# Nanobody recognition of a bacterial DUF3291 protein

A protein surface that includes a β-strand poses a double chemical problem. Its nonpolar side chains need a partner of complementary shape, while any backbone groups that give up water need new hydrogen bonds. The site considered here, on a bacterial DUF3291 domain-containing protein, combines strand residues with neighbouring helices and loops, and the binder is a nanobody (VHH). All structures and binding outcomes below are computed predictions, and none comes from an experiment.

Target sequence: MYVSVTGLKPKGFMGWIRFWVLTIPASRHAQNAEGVLLCAFTSRHHVQHTLTVWQSKDHMLAYRSSPNHVRAMQHFSKIGSGKVYGYETNAMPDWDEALAAWDQHGQEH

Starting nanobody: DVQLVESGGGLVQAGGSLRLSCAASGFTDGILLMYWGRQAPGKGREWVSGIVMPGGRKAYASSVKGRFTISRDNAKNTLYLQMNNLKPEDTALYYCARIDLGPGFNFVQYWGQGTQVTVSS

Here is the predicted structure of the unmutated complex.
């Protein structure tokens, strides 16, 4: 399995609203993607996190290069700054595991 | 209260078959994923197979694909794992897990206690 964790700090209250306006349709698209197992969200310390779990890294890379995902990323980059981290695993993650990995290893975007 | 109860484990010879069941109770209609995992003695947990909701898409770890079949009876709220052509390497505690939609599109994960599967040569 491959895990992708993102974190984005939206600019102000309006950035938070725009985050969710963009996230709801993007989450529906991710949930229908080939090889996805889980798509979920949480907020910690004013950072909005996205967790996706995939059968393989190739499934995640195919999703990430899709036109809908590329368009969504262009909009997200305008509302805040963020980090992304991905890793291989044999077990379904919990938030504490995923966010610890994201904090330690995340690449700025 | 929410509950996951596994059954159907036991001792079987290599090449044999077992069918595991996981009865779920007390849950609401917020399901995202139901899956089987396993843990062999002295090893970490391993994801085995799951059913993604909605749509009912089935997924398998490469180590069990073609030998194991996951299914769900929605009316009985029960998850099944049919295990065929069992190998000694399949010996583990098999646990049922369920991921439900939480507040703010978060998730909540629930675990059963597990059922032991032992495959002898």
């Amino acid at each position: 399995m491959y895990v992708s964790v993102t974190g984005l700090k939206p600019k102000g209250f309006m950035g938070w609203i725009r985050f969710w306006v963009l996230t709801i349709p993007a989450s529906r698209h991710a949930q229908n993607a080939e090889g996805v197992l889980l798509c979920a969200f949480t907020s910690r310390h004013h950072v909005q996190h996205t967790l996706t779990v995939w059968q393989s890294k190739d499934h995640m890379l195919a999703y990430r290069s899709s036109p809908n995902h590329v368009r969504a990323m262009q909009h997200f980059s305008k509302i805040g700054s963020g980090k992304v981290y991905g890793y291989e695993t044999n077990a379904m993650p919990d938030w504490d595991e995923a966010l610890a990995a994201w904090d330690q290893h995340g690449q700025e975007h | 209260d929410v509950q996951l109860v596994e059954s159907g484990g036991g001792l079987v010879q290599a090449g044999g078959s077992l069918r595991l069941s996981c009865a779920a109770s007390g849950f609401t209609d917020g399901i995202l994923l139901m899956y089987w995992g396993r843990q062999a003695p002295g090893k970490g947990r391993e994801w085995v197979s799951g059913i993604v909701m909605p749509g009912g898409r089935k997924a398998y770890a490469s180590s069990v694909k073609g030998r194991f079949t996951i299914s769900r009876d929605n009316a009985k709220n029960t998850l099944y794992l049919q295990m065929n052509n069992l190998k000694p390497e399949d010996t583990a505690l098999y646990y049922c897990a369920r991921i439900d939609l939480g507040p703010g599109f978060n998730f909540v994960q629930y675990w059963g206690q597990g059922t032991q599967v032992t495959v002898s040569s």

Numbering runs sequentially along each chain and follows no antibody scheme. In the starting model, the nanobody's third complementarity-determining region (CDR3) pairs with the backbone of target F41. CDR1, CDR2 and framework residue W47 together cover target L37, L38 and M92. Each variant is compared with the parent sequence, meaning the best design up to that point.

(1) F105G, in CDR3, has a strongly negative predicted effect. In the parent sequence, the phenylalanine rests against target W20, I24 and F41, and its backbone hydrogen-bonds to that of F41. The glycine variant has no reliable binding geometry. Removing the side chain probably both uncovers the nonpolar patch and loosens the paired backbone, so F105 stays.

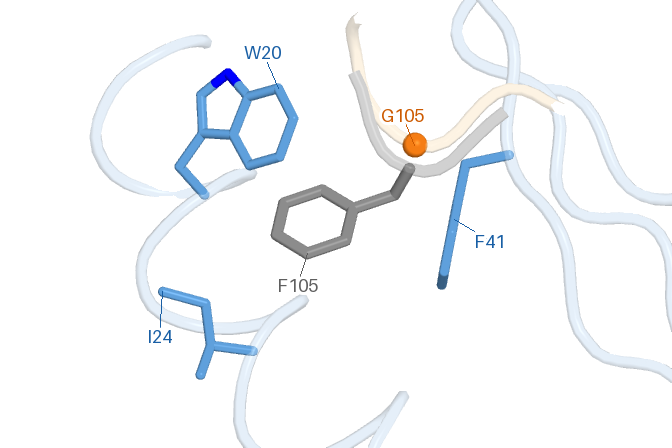
F105G beside target W20, I24 and F41, with the old side chain in gray, the new residue in orange and target residues in blue. Here and below, any dashes link polar atoms that lie close in one sampled model; a bond that most other predictions lack is treated as absent in the text.

(2) The CDR2 mutation V52I ranks worse and is set aside. Valine and isoleucine both lie against target L37, so the added carbon gains no new partner. The contacts do not explain the loss, although limited room is one possibility.

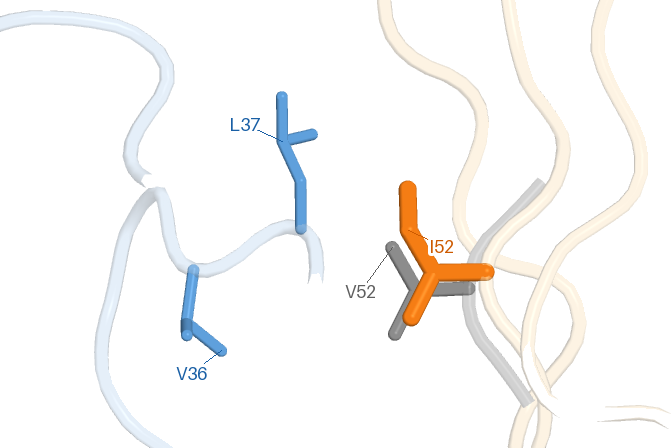
V52I with target V36 and L37.

(3) G30N, in CDR1, has a neutral predicted effect. Neither glycine nor asparagine keeps a persistent contact with the target, so the added amide appears to have nothing to engage. The parent sequence is unchanged.

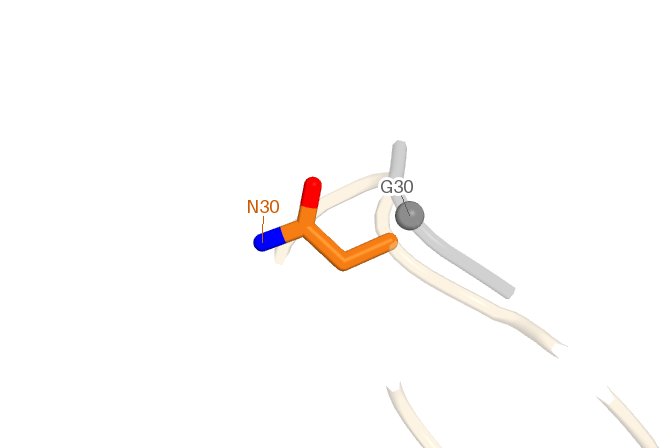
G30N, with no target residue near enough to be drawn.

(4) N106R, in CDR3, is predicted to diminish binding. Asparagine lies against target F41 and W95, hydrogen-bonds to T42 and W95, and pairs its backbone with that of F41. Arginine keeps only the bond to T42, and a new contact between binder F107 and target D94 does not compensate. The short amide seems to match the spacing of these partners better than a long, charged side chain, and it is retained.

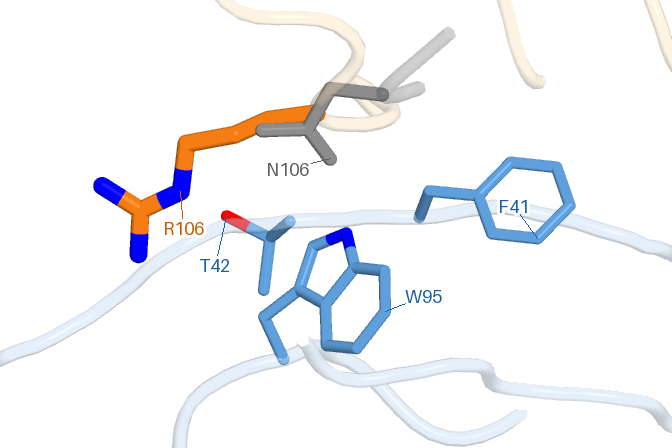
N106R with target F41, T42 and W95.

(5) With F107Y, the next position in CDR3, the variant ranks about level with the parent sequence. Both rings contact target L38, A40, L51 and W95, and tyrosine adds a hydrogen bond to the backbone of target P93. Elsewhere, binder W47 gains contact with target M92, while binder L32 loses target L38. The new bond may only repay the cost of taking the hydroxyl out of water. The mutation is not carried forward.

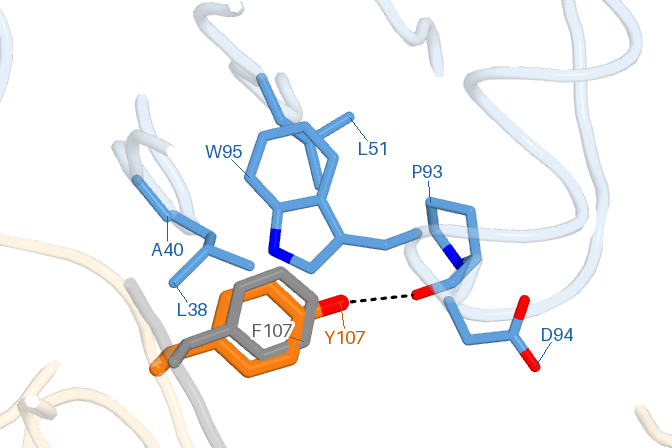
F107Y among target L38, A40, L51, P93, D94 and W95.

(6) F105Y is predicted to leave binding much as it is. Tyrosine preserves both the packing and the backbone hydrogen bond with target F41, although it gives up W20 and I24. This suggests that engaging F41 is the more important task of the position. Phenylalanine remains in the parent sequence.

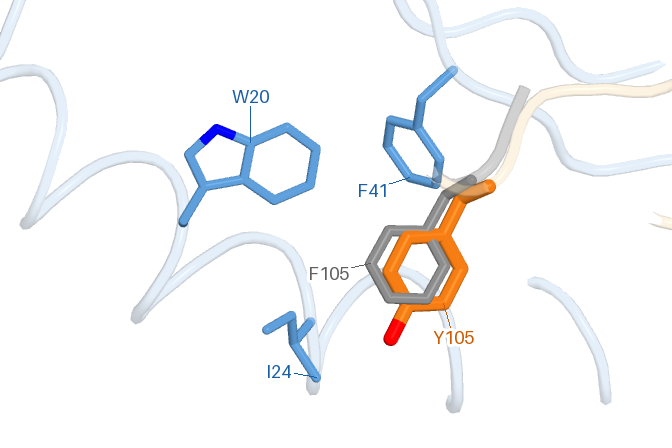
F105Y with target W20, I24 and F41.

(7) F105I ranks far worse and is discarded. Where phenylalanine covers target W20, I24 and F41, isoleucine yields no dependable model of the complex. Nonpolar character alone is evidently insufficient. Isoleucine branches at its β-carbon, and bulk so near the main chain may disturb the way this loop meets F41.

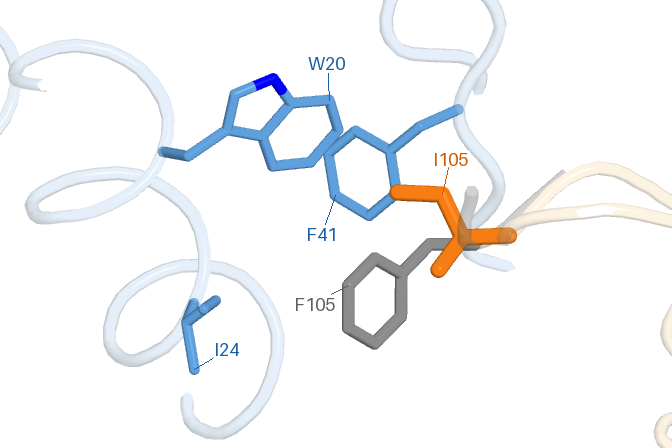
F105I with target W20, I24 and F41.

(8) G104F, in CDR3, is predicted to boost binding, and it enters the parent sequence. Both glycine and phenylalanine only graze target W20 and F41, and binder L32 loses its contact with target L38, so the contacts do not account for the gain. Replacing a flexible glycine might restrict the loop to shapes that suit the site.

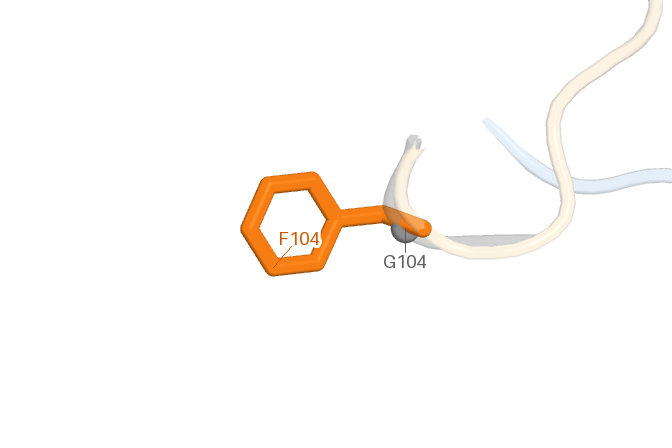
G104F, with no target residue close enough to be shown.

(9) For R57V, in CDR2, the predicted effect is strongly negative. Arginine hydrogen-bonds to the backbone of target V36, whereas the valine variant cannot be placed on the target with confidence. A short hydrocarbon side chain has neither the reach nor the donor groups for such a bond, which plausibly contributes to the loss. R57 is kept.

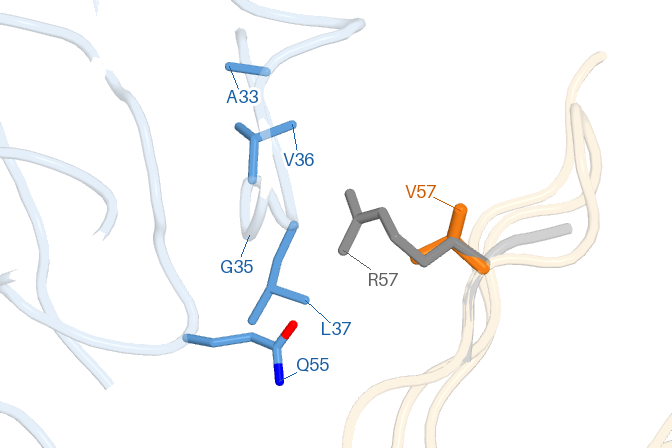
R57V laid onto the parent's pose, with target A33, G35, V36, L37 and Q55.

(10) The double mutation V52L/F107T is predicted to diminish binding sharply and is not adopted. In the parent sequence, V52 meets target L37, and F107 sits among target L38, A40, L51 and W95. The variant has no convincing bound arrangement. Small, polar threonine is an unlikely substitute for the ring, but leucine also changes the shape at position 52, and the two effects cannot be separated.

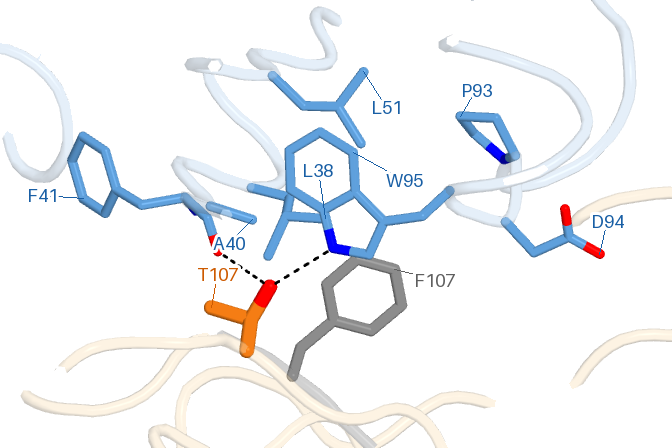
F107T among target L38, A40, F41, L51, P93, D94 and W95.

(11) F105L ranks far worse than the parent sequence, which is left as it is. Phenylalanine here contacts target W20 and F41 and pairs with the F41 backbone, while the position of the leucine variant on the target is uncertain. In this sequence background, the loop may depend on the broad face of a ring to stay seated.

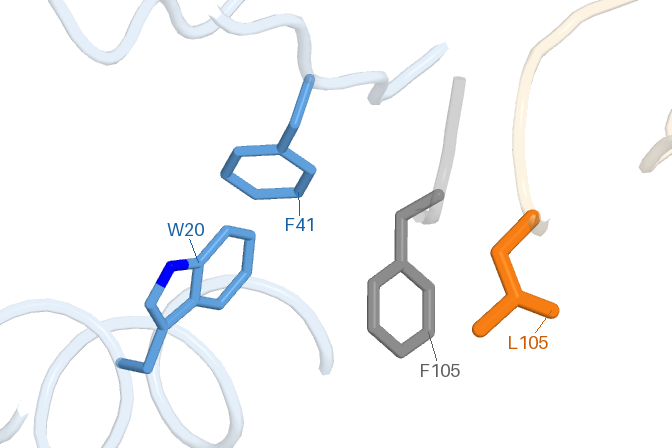
F105L laid onto the parent's pose, with target W20 and F41.

(12) V52I, now made in a parent sequence that carries F104, has a large negative predicted effect. Valine touches target L37, and this time the isoleucine variant gives no trustworthy complex. A loss in both backgrounds supports the inference that the fit against L37 tolerates little extra bulk. Valine stays.

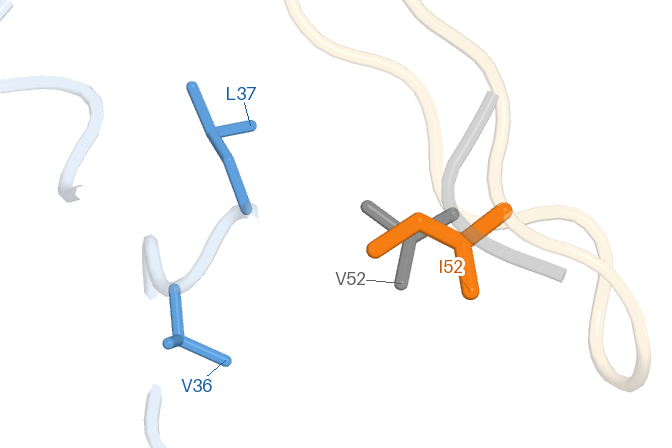
V52I laid onto the parent's pose, with target V36 and L37.

(13) L33V, in CDR1, is predicted to diminish binding greatly and is dropped. Leucine only brushes target L37 and M92 in the parent sequence, yet the valine variant has no well-defined binding mode. Such light contacts do not explain so large a change, and L33 may instead help to support the nanobody's own loops.

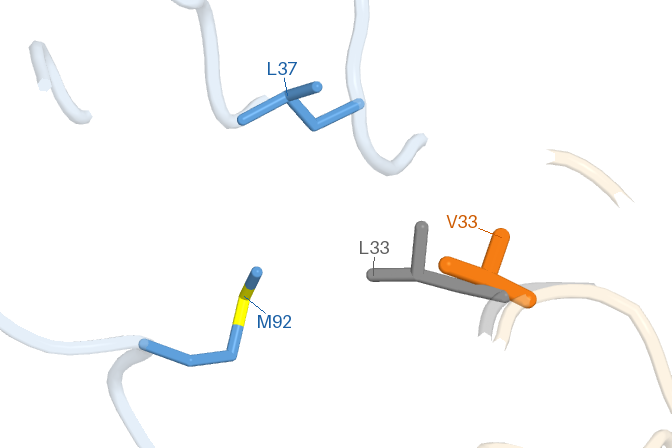
L33V laid onto the parent's pose, with target L37 and M92.

(14) The predicted effect of L101R, in CDR3, is positive. Leucine has no lasting contact with the target, whereas arginine hydrogen-bonds to the backbone of target C39. Its long side chain can carry donor groups to a carbonyl on the strand, probably adding an anchor near the existing pairing at F41. This variant becomes the parent sequence.

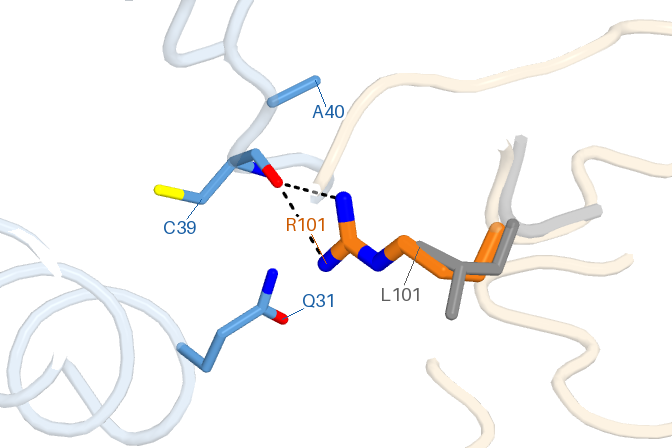
L101R with target Q31, C39 and A40.

(15) F107M ranks about the same as the parent sequence. Methionine keeps the ring's contacts with target L38, A40, L51 and W95 and adds D94, while binder L32 and L33 pick up target L38 and M92, respectively. A large, flexible nonpolar side chain apparently serves as well as an aromatic one here. The extra contacts bring no clear advantage, and F107 remains.

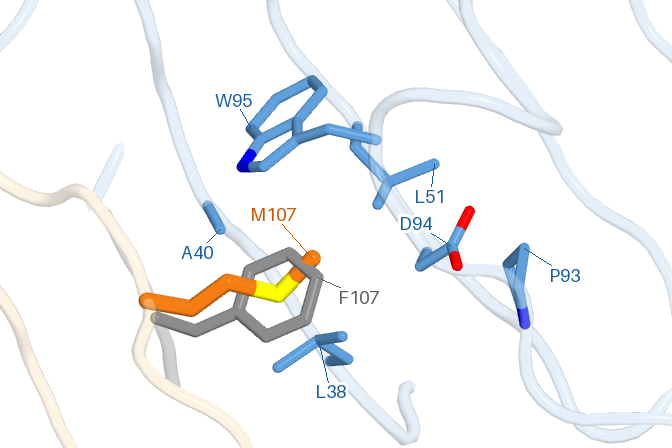
F107M among target L38, A40, L51, P93, D94 and W95.

(16) K58P/F105L is predicted to boost binding, and both mutations are carried forward. Position 58, in CDR2, makes no sustained target contact as either lysine or proline. L105 loses target I24 but keeps W20, F41 and the backbone bond to F41. Since F105L alone ranks far worse in variant 11, its effect appears to depend on context. Proline may stiffen CDR2, or the R101 acquired in the meantime may hold CDR3 in place, but neither mutation in the pair can be credited separately.

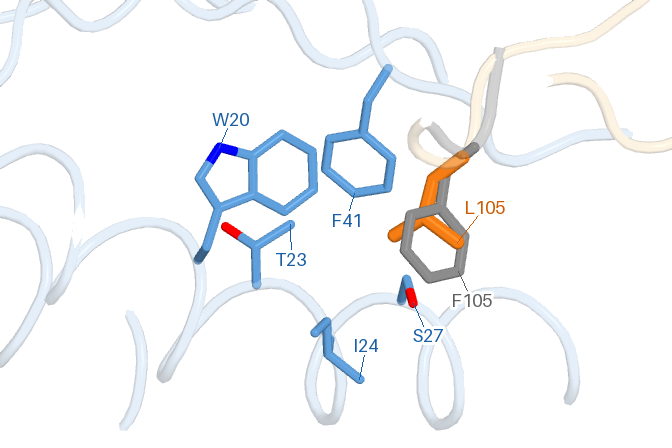
F105L with target W20, T23, I24, S27 and F41.

(17) Y35I/I99T, spanning CDR1 and CDR3, ranks far worse and is rejected. Binder Y35 and I99 both lie against target M92, and I99 also meets L38. No reliable complex emerges for the variant. Both replacements are smaller and threonine is polar, so they probably cover this nonpolar patch poorly, although the share of each is unknown.

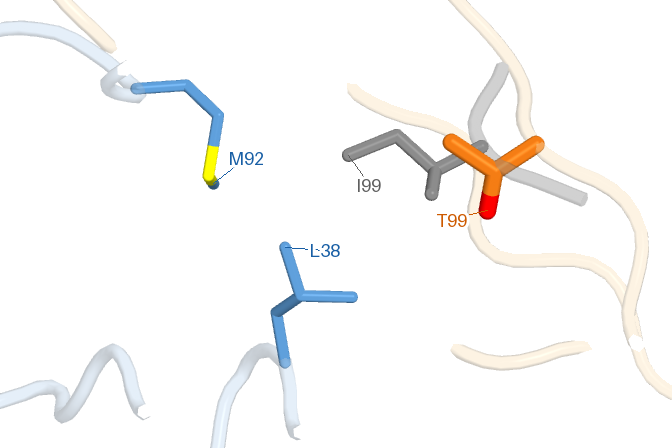
I99T laid onto the parent's pose, with target L38 and M92.

The best design overall is variant 16, which carries K58P/L101R/G104F/F105L. It ranks far better than the starting nanobody, and its interface is predicted with confidence.

Final nanobody: DVQLVESGGGLVQAGGSLRLSCAASGFTDGILLMYWGRQAPGKGREWVSGIVMPGGRPAYASSVKGRFTISRDNAKNTLYLQMNNLKPEDTALYYCARIDRGPFLNFVQYWGQGTQVTVSS

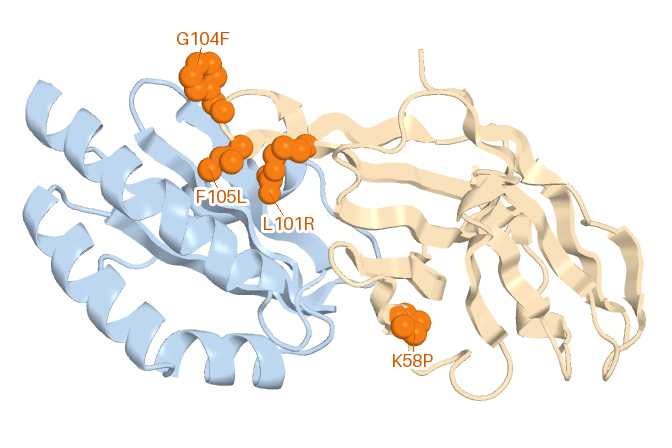
The whole final complex, with the target in pale blue, the binder in pale orange and the side chains that differ from the start as orange spheres.

The predictions favor a binder that covers the nonpolar surface around target L37, L38 and M92, here through L32, Y35, W47, V52 and I99. Position 52 does best with compact valine. Position 107, facing target L38, A40, L51 and W95, suits a large, mostly nonpolar side chain, with phenylalanine, tyrosine and methionine about equal.

They also favor hydrogen bonds along and beside the target strand. Binder R101 reaches the backbone of target C39, residue 105 pairs with target F41, and the short amide of N106 suits target T42 and W95. Position 105 needs a side chain that packs against F41: phenylalanine or tyrosine serves, while leucine is favored only in the design that also has P58 and R101. Phenylalanine is preferred to glycine at 104 despite little direct contact, and R57 is worth keeping, although its bond to target V36 is not among the final model's contacts.

The changes to avoid, by these predictions, are glycine or isoleucine at 105, arginine at 106, isoleucine at 52, valine at 33 or 57, and the pairs V52L/F107T and Y35I/I99T.